# Nanobody contacts with a Botryosphaeriaceae TUDOR domain-containing protein

The target is the hypervirulence associated protein TUDOR domain-containing protein from Botryosphaeriaceae, or possibly one domain of it.

Target sequence: MANPGGDSAARLTRHSNPRLPAQEFAVGDRVQIKSEPQTQTYEITDAYINKGERVWMYSLKGEGEDEARLVEEGELKR

Starting nanobody, numbered sequentially like the target: DVQLQESGGGLVQAGGSLRLSCAASGSSFRILLAGWWRQAPGKEREFVARIFSDGDTTLADSVKGRFTISIDSAENTLALQMNRLKPEDTAVYYCFAFARRKYWGQGTQVTVSS

In silico complex, binder last:
């Protein structure tokens, strides 16, 4: 199923809370997890804002994997 | 090895209420993020509501003030309380949850008659 429950910038209202952080990565970006080897890359399939902790969370899918993982923005790099 | 099962759907008159449940089963399962999507006949799937394990919630504009989402961590269940239902809420409702990976339920039909 594509894009279930995501919060990408296009899905948020124009009255977004100004205290919330800007989304650094977009759906479709390829990223690496900082704690993993650079040869392991992932596609962002969805993005979710946790308003209480003020952190973006991303759904990631590795090449050829059916399993998506939920990872905090601070754990990612390009 | 995690399974999600929806229950609580059915037929209700406009203005009525329904409570959907989504039971998660499997070994060592800890919900991090869970929620509901719906799909009405002839329409694309629509986000309804989600909740993080810390209680942070987000609801679609079309259901704010009418629907409430909750998690019962002791029973490992997700609930959607739907009040003041309208015919446009008619859809198949699917639950989803992230633990190590994303899981989906099979869907439960909600029909709201005028």
């Amino acid at each position: 199923m594509a894009n279930p429950g995501g919060d990408s910038a296009a899905r948020l209202t124009r009255h977004s809370n100004p205290r919330l952080p800007a989304q650094e990565f977009a759906v479709g970006d390829r990223v690496q997890i900082k704690s993993e080897p650079q040869t392991q890359t992932y596609e962002i399939t969805d993005a979710y804002i946790n308003k209480g902790e003020r952190v973006w969370m991303y759904s990631l899918k590795g090449e050829g994997e059916d399993e998506a993982r939920l990872v905090e923005e601070g754990e990612l790099k390009r | 090895d995690v399974q999600l099962q929806e229950s609580g759907g059915g037929l209700v008159q406009a203005g009525g209420s329904l409570r959907l449940s989504c039971a998660a089963s499997g070994s060592s399962f800890r919900i991090l993020l869970a929620g509901w999507w719906r799909q009405a006949p002839g329409k694309e799937r629509e986000f309804v509501a989600r909740i993080f394990s810390d209680g942070d919630t987000t609801l679609a504009d079309s259901v704010k003030g009418r629907f409430t989402i909750s998690i019962d961590s002791a029973e490992n269940t997700l609930a959607l309380q739907m009040n003041r239902l309208k015919p446009e809420d008619t859809a198949v409702y699917y639950c989803f949850a992230f633990a190590r990976r994303k899981y989906w339920g099979q869907g439960t039909q909600v029909t709201v008659s005028s």

All structures and outcomes here come from computation, with no experimental measurement.

## CDR2 and the neighbouring loops

The first variant combines the binder mutations T57Q and K102W. In CDR2, T57 hydrogen bonds through its backbone to target K51, while K102 in CDR3 only grazes target Y48 and A68. Predicted affinity falls sharply, and the starting design remains the incumbent. The model finds no reliable binding pose, so the loss cannot be traced to either mutation.

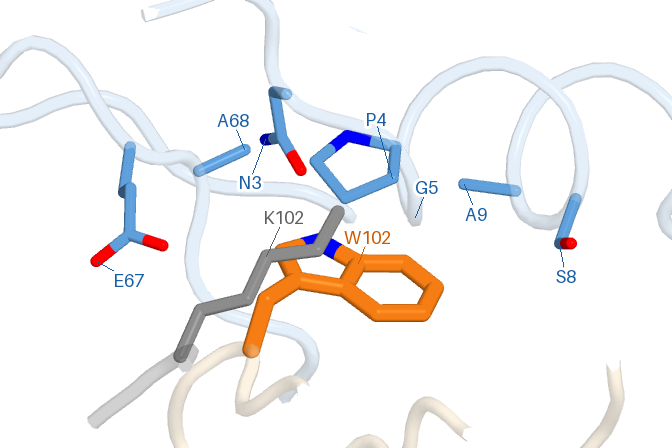
Binder K102W, with the old side chain in gray, the new one in orange, and target residues including E67 and A68 in blue. Dashes in these pictures mark polar contacts in a single prediction; some don't hold up in repeat predictions, and the text doesn't count them.

R50Y replaces a CDR2 arginine that forms a salt bridge with target D7, hydrogen bonds to the backbone of target G5 and rests on target Y48. The variant ranks far higher and becomes the incumbent. The tyrosine gives up the links to the target's N-terminal segment, stays on Y48 and hydrogen bonds to the backbone of target I49. Binder F96 now also meets Y48, and binder D56 trades its salt bridge with target K51 for a hydrogen bond to the backbone of target G52. An aromatic ring with a hydroxyl probably seats the binder better on this target strand.

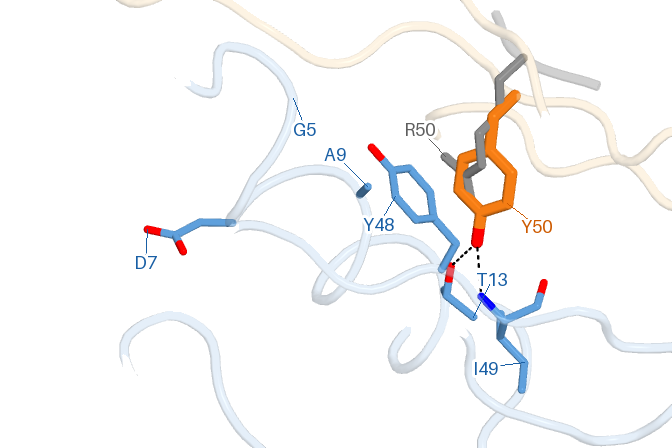
Binder R50Y among target G5, D7, Y48 and I49.

L33P and Y103F alter a CDR1 leucine lying against target Y48 and L70 and a CDR3 tyrosine with no lasting contact. By the model, the pair is far less likely to bind than the incumbent. No dependable pose emerges. Proline may disturb both the packing and the loop's backbone, although its effect is not isolated.

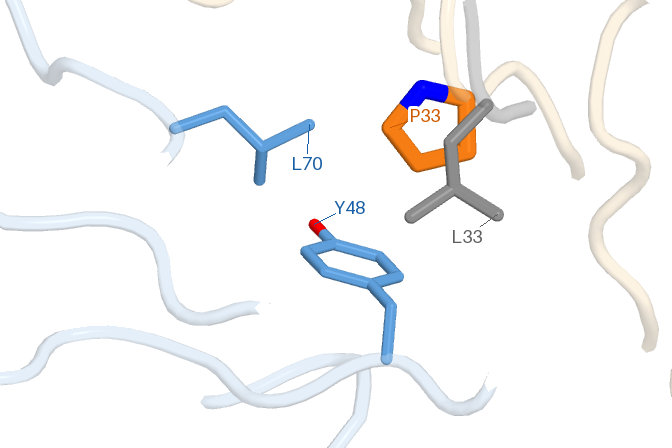
Binder L33P beside target Y48 and L70.

Next come D54Y and F96R. Binder D54 hydrogen bonds to target N50 near the like-charged target E53, and binder F96 leans on target Y48. The variant is markedly inferior by the score, and its placement is uncertain. Any relief from charge repulsion may be outweighed by the loss of the hydrogen bond or by a new charge in an aromatic cluster.

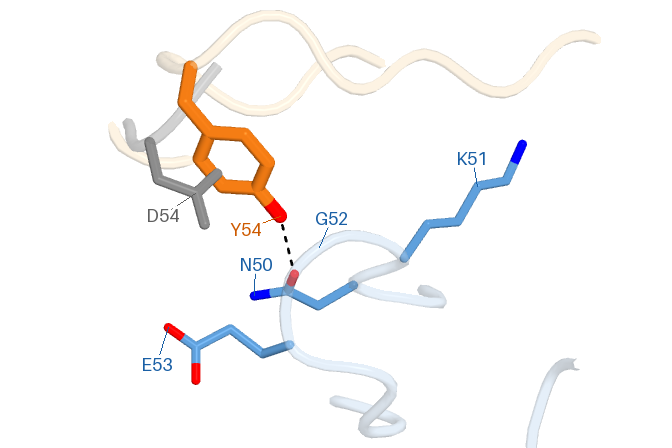
Binder D54Y beside target N50, K51, G52 and E53.

## The surfaces around target L70 and K51

L32E changes a CDR1 residue without a persistent contact, and F98Y a CDR3 ring that packs against target Y48, S59, A68, R69 and L70. Predicted affinity rises, and both mutations enter the incumbent. In a shifted pose, Y98 hydrogen bonds to target Y48 and S59 while packing against them and L70, whereas E32 just brushes L70. The added hydroxyl is a plausible source of the gain, since it meets polar partners without sacrificing the ring, but E32 may contribute.

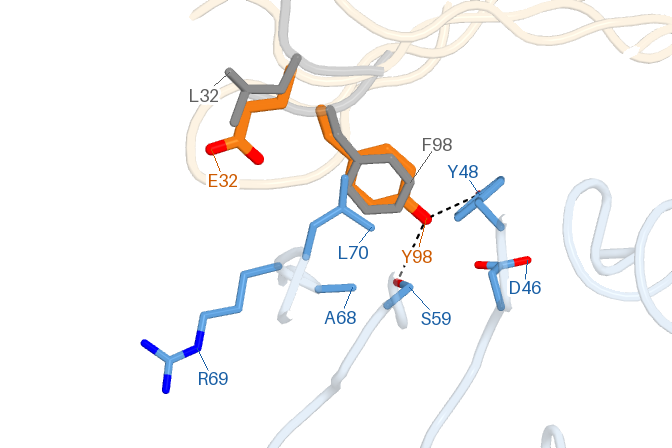
Binder F98Y and L32E with target Y48, S59, A68, R69 and L70.

T58K lengthens a CDR2 side chain that makes only glancing contact with target I49 and K51. This single mutation is predicted to weaken binding greatly. The model cannot place the binder with confidence, perhaps because the new lysine crowds the interface or repels target K51.

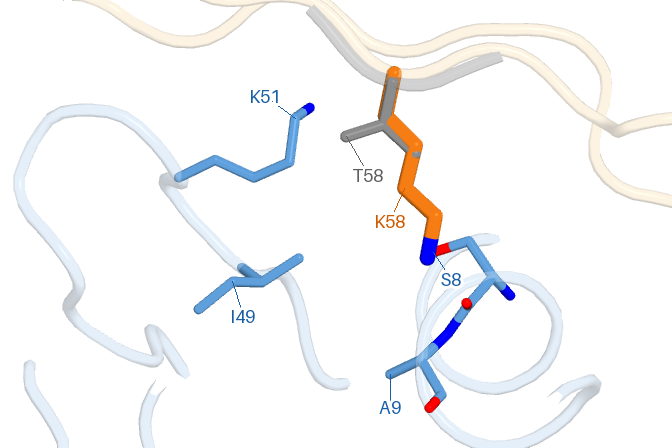
Binder T58K, overlaid on the earlier pose, near target I49 and K51.

D56Q replaces an aspartate that lies against target N50 and K51 and hydrogen bonds to the target backbone at K51 and G52. The variant ranks lower than the incumbent. The pose moves and binder F47 reaches target L12, while the glutamine retains N50 and the G52 bond but loses K51. A short carboxylate seems better suited to accepting hydrogen bonds from this loop's backbone.

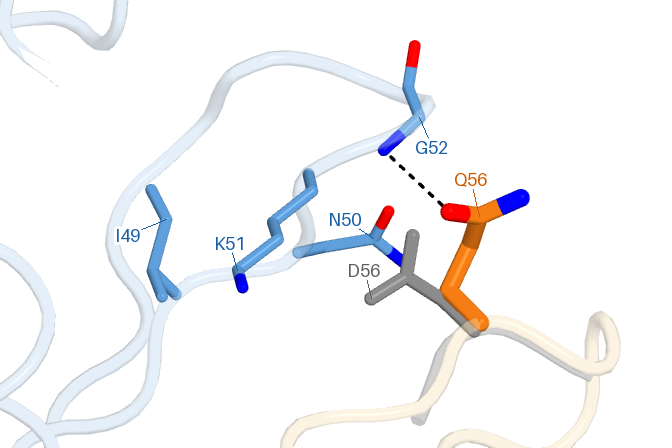
Binder D56Q against target I49, N50, K51 and G52.

## Positions in CDR3, CDR1 and the CDR2 turn

In CDR3, A99L changes a residue with no regular target partner, and R101Y removes an arginine that packs against target E67 and forms a salt bridge with it. The variant is superior by the score and takes over as incumbent. Y101 still lies on E67, L99 makes no lasting contact, and binder E32 settles against target L70. The salt bridge thus appears dispensable, although the contacts do not show which mutation helps.

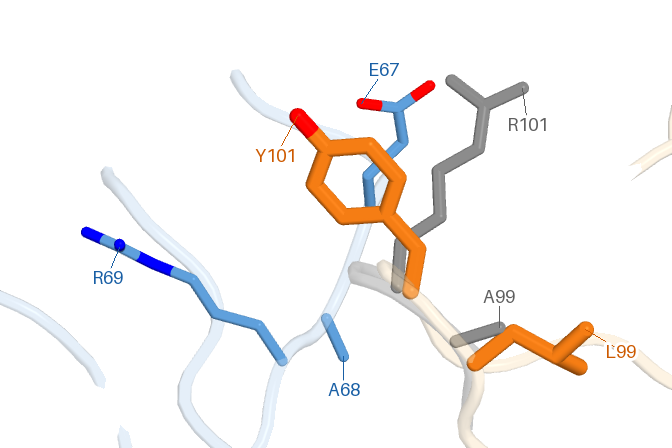
Binder R101Y and A99L near target E67, A68 and R69.

S28T in CDR1 and Y103H in CDR3 both affect residues without sustained target contact. Predicted affinity is essentially unchanged, so the incumbent stays. Neither new side chain engages the target, which probably explains the tolerance.

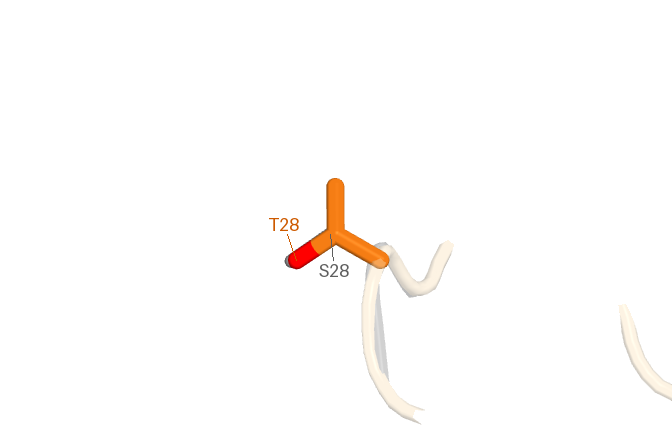
Binder S28T, with the old binder overlaid on the new pose and no target residue close enough to draw.

L33D puts a charge in place of the leucine on target Y48 and L70, while D54E extends the acid that bonds to target N50. The variant ranks far lower, and no convincing complex is modelled. Burying aspartate against a largely nonpolar patch is likely costly, and the longer glutamate may also fit poorly between target N50 and E53.

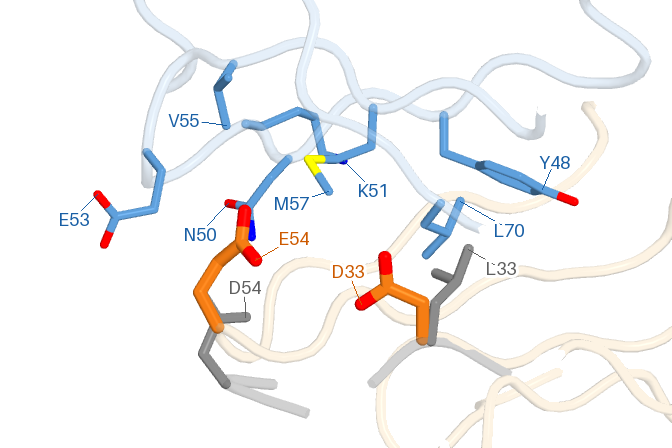
Binder L33D and D54E, overlaid on the earlier pose, with target Y48, N50, E53 and L70.

## The side chains surrounding target Y48

Y50M and D56N alter the tyrosine that contacts target Y48 and I49 and the aspartate that holds the target loop from N50 to G52. Predicted affinity falls steeply. Methionine preserves the Y48 packing but not the I49 bond, and asparagine bonds to N50 and G52 but not K51. Binder F52 also loses target Y48, and binder T57 its bond to K51, suggesting that CDR2 loosens as a whole.

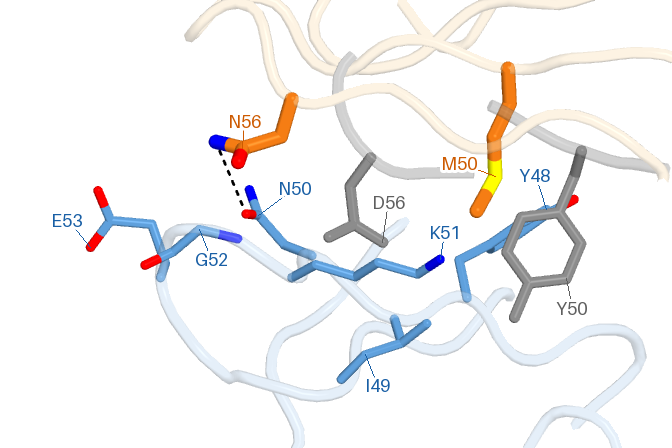
Binder D56N and Y50M along target Y48 to E53.

Y98F and Y101R restore two starting residues, replacing the tyrosine bonded to target Y48 and S59 and the one resting on target E67. By the model, this variant is less likely to bind. F98 packs broadly but lacks both hydrogen bonds. R101 gains a salt bridge to target E65 and a bond to the E67 backbone, and binder K102 bonds to Y48. These additions apparently fail to compensate, which supports the tyrosines as a pair without separating their roles.

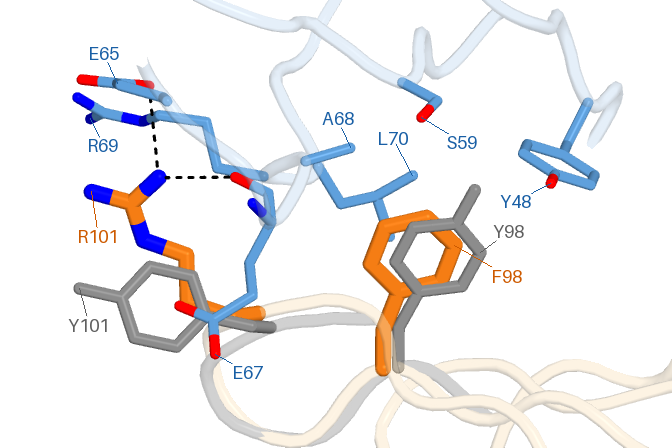
Binder Y98F and Y101R with target Y48, S59, E65, E67 and R69.

E32K reverses the charge lying on target L70, and F52Y adds a hydroxyl to the CDR2 ring that covers target Y48, I49, N50 and M57. Together they are predicted to weaken binding. The pose shifts, K32 scarcely reaches L70, and Y52 keeps its packing while bonding to the target backbone at Y48 and N50. Extra hydrogen bonds evidently do not guarantee a gain; the cost may lie in the lysine or in accommodating the hydroxyl.

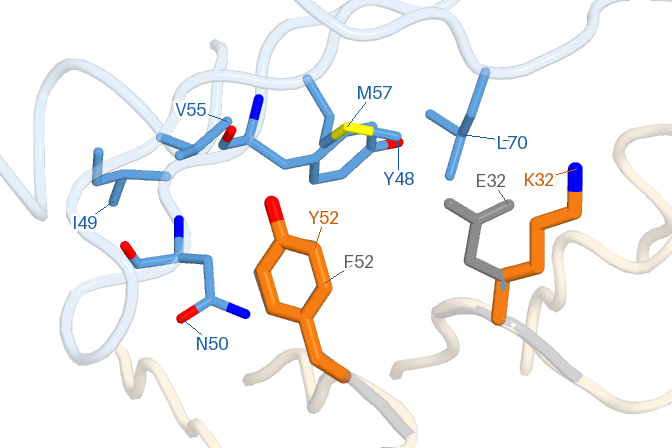
Binder F52Y and E32K, with the old binder overlaid on the new pose, near target Y48, N50, M57 and L70.

Another variant pairs Y50M with K102W. In the incumbent, Y50 contacts target Y48 and I49, while K102 forms a salt bridge with target D46 and a backbone-to-backbone hydrogen bond with target A68. The result is far inferior by the score and has no trustworthy pose. Methionine lacks the hydroxyl and tryptophan the charge, so either could be responsible.

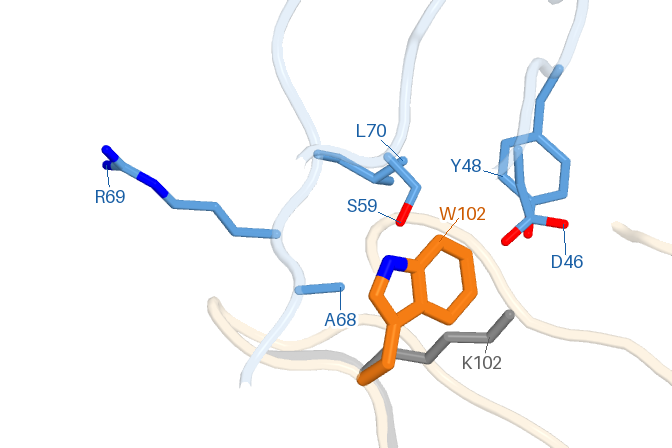
Binder K102W, overlaid on the earlier pose, near target D46, Y48 and A68.

Y50S and Y101K replace two binder rings, the first on target Y48 and bonded to I49, the second on target E67. Predicted affinity drops by a wide margin. Lysine still packs against E67, but serine only skims target A9 and Y48, and binder Y98 loses its bond to Y48. Framework residues W37 and F47 pick up contacts with target D7 to A9. A hydroxyl on so short a side chain probably cannot stand in for tyrosine, though K101 may share the blame.

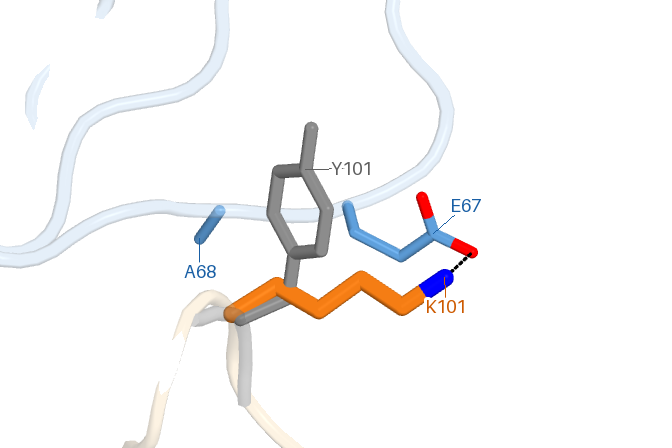
Binder Y101K, with the old binder overlaid on the new pose, beside target E67 and A68.

F52N exchanges the ring on target Y48, I49, N50 and M57 for a small amide, and R100K alters a CDR3 residue that hardly reaches target R69. The model makes this variant much less likely to bind and gives it no settled pose. Loss of the phenylalanine's broad packing is a likelier cause than the conservative change at position 100.

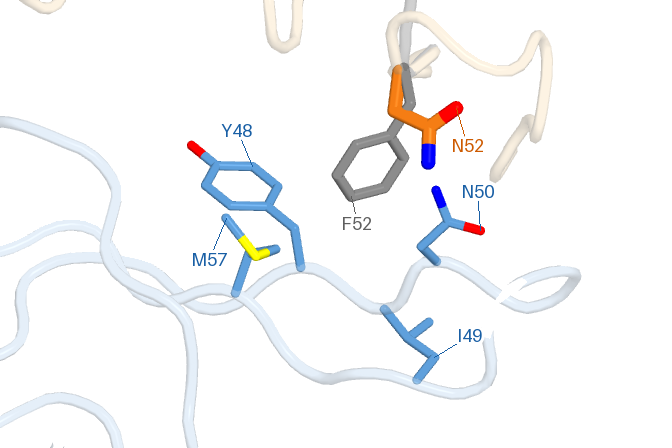
Binder F52N, overlaid on the earlier pose, with target Y48, I49, N50 and M57.

E32Q neutralizes the glutamate on target L70, while Y50R returns arginine to the site contacting target Y48 and I49. The variant ranks lower. Q32 retains only a faint contact with L70, and R50 recovers its links to target G5 and D7 in place of the I49 bond. Binder W37 meets target N3 to G5 as binder F96 leaves Y48. This largely reverses the contact changes of R50Y and suggests that the strand is a better partner than the N-terminal segment.

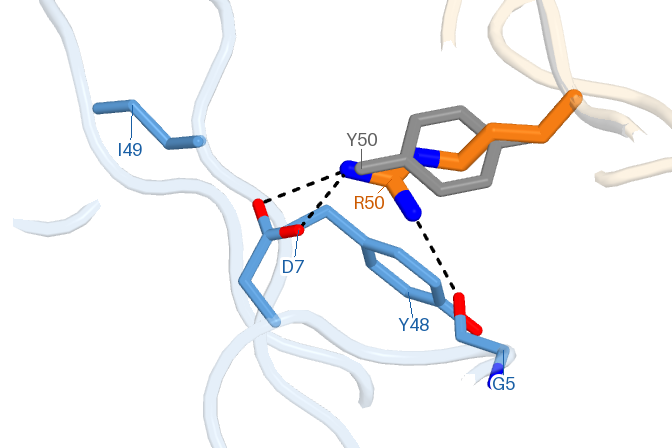
Binder Y50R, with the old binder overlaid on the new pose, among target G5, D7, Y48 and I49.

F52Y and Y98L modify the ring covering target Y48 to N50 and M57 and the ring bonded to target Y48 and S59. They are predicted to weaken binding severely, leaving no credible pose. Leucine cannot supply the tyrosine's hydrogen bonds or flat surface, but F52Y may add to the loss.

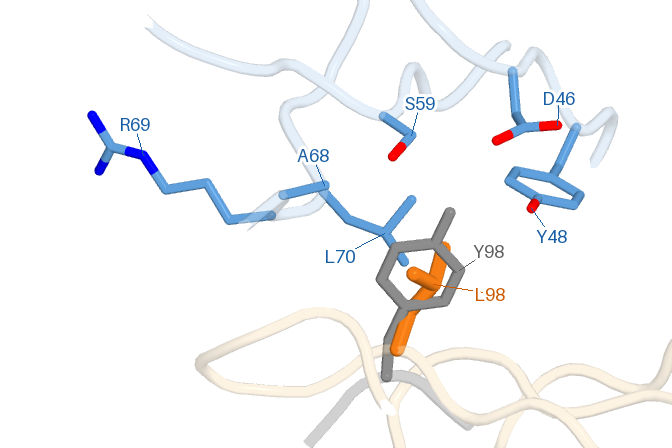
Binder Y98L, overlaid on the earlier pose, near target Y48, S59 and L70.

Y50L alone replaces the tyrosine that lies on target Y48 and bonds to the backbone of target I49. The variant ranks far below the incumbent. Leucine touches target A9 and Y48, and binder T58 gains a bond to target K51, but the I49 bond and the packing of binder F96 on Y48 disappear. Hydrophobic contact alone seems insufficient at position 50, where only tyrosine, of the residues tried, combines a ring with a hydroxyl.

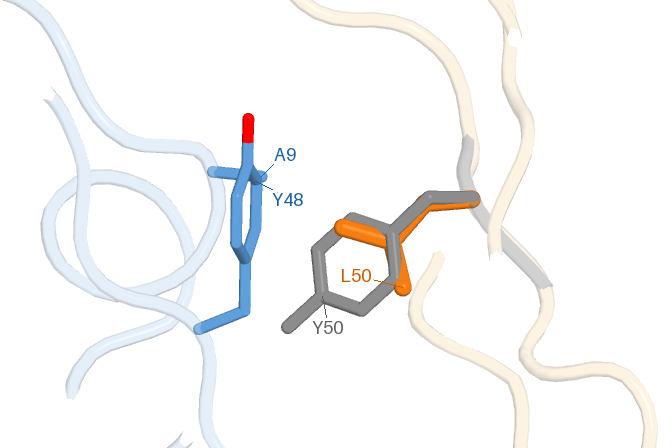
Binder Y50L, with the old binder overlaid on the new pose, beside target A9 and Y48.

## The interface as a whole

The best design carries L32E, R50Y, F98Y, A99L and R101Y. It ranks far higher than the starting nanobody, and its interface is modelled with confidence.

Final sequence: DVQLQESGGGLVQAGGSLRLSCAASGSSFRIELAGWWRQAPGKEREFVAYIFSDGDTTLADSVKGRFTISIDSAENTLALQMNRLKPEDTAVYYCFAYLRYKYWGQGTQVTVSS

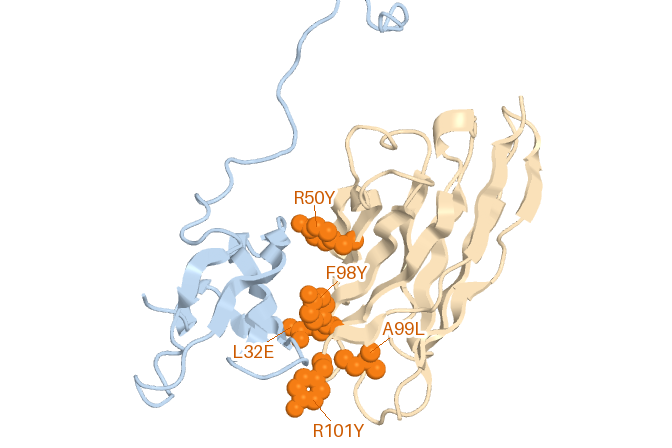
The final complex, with the target in pale blue, the binder in pale orange and the side chains that differ from the start as orange spheres.

The predictions favor a binder that surrounds target Y48 with nonpolar and aromatic side chains, here L33, Y50, F52, F96 and Y98. Tyrosine is preferred where it also finds a hydrogen-bond partner, most clearly at binder position 50 with the target I49 backbone, and probably at 98 with target Y48 and S59. Position 52 appears best left as phenylalanine, although its replacements occur only alongside other mutations.

Around this core, the favored design holds the target's N50 to G52 loop with binder D54, D56 and the backbone of T57, and aspartate is preferred to glutamine at 56. Binder K102 pairs with target D46, Y101 lies on target E67 and E32 on target L70, though their separate contributions are unresolved.

The predictions argue against lysine at binder position 58, against small or aliphatic residues at 50, and against trading strand contacts for the target's N-terminal segment. Less directly, paired mutations caution against proline or aspartate at 33, arginine at 96, tryptophan at 102, and removal of the rings at 52 and 98.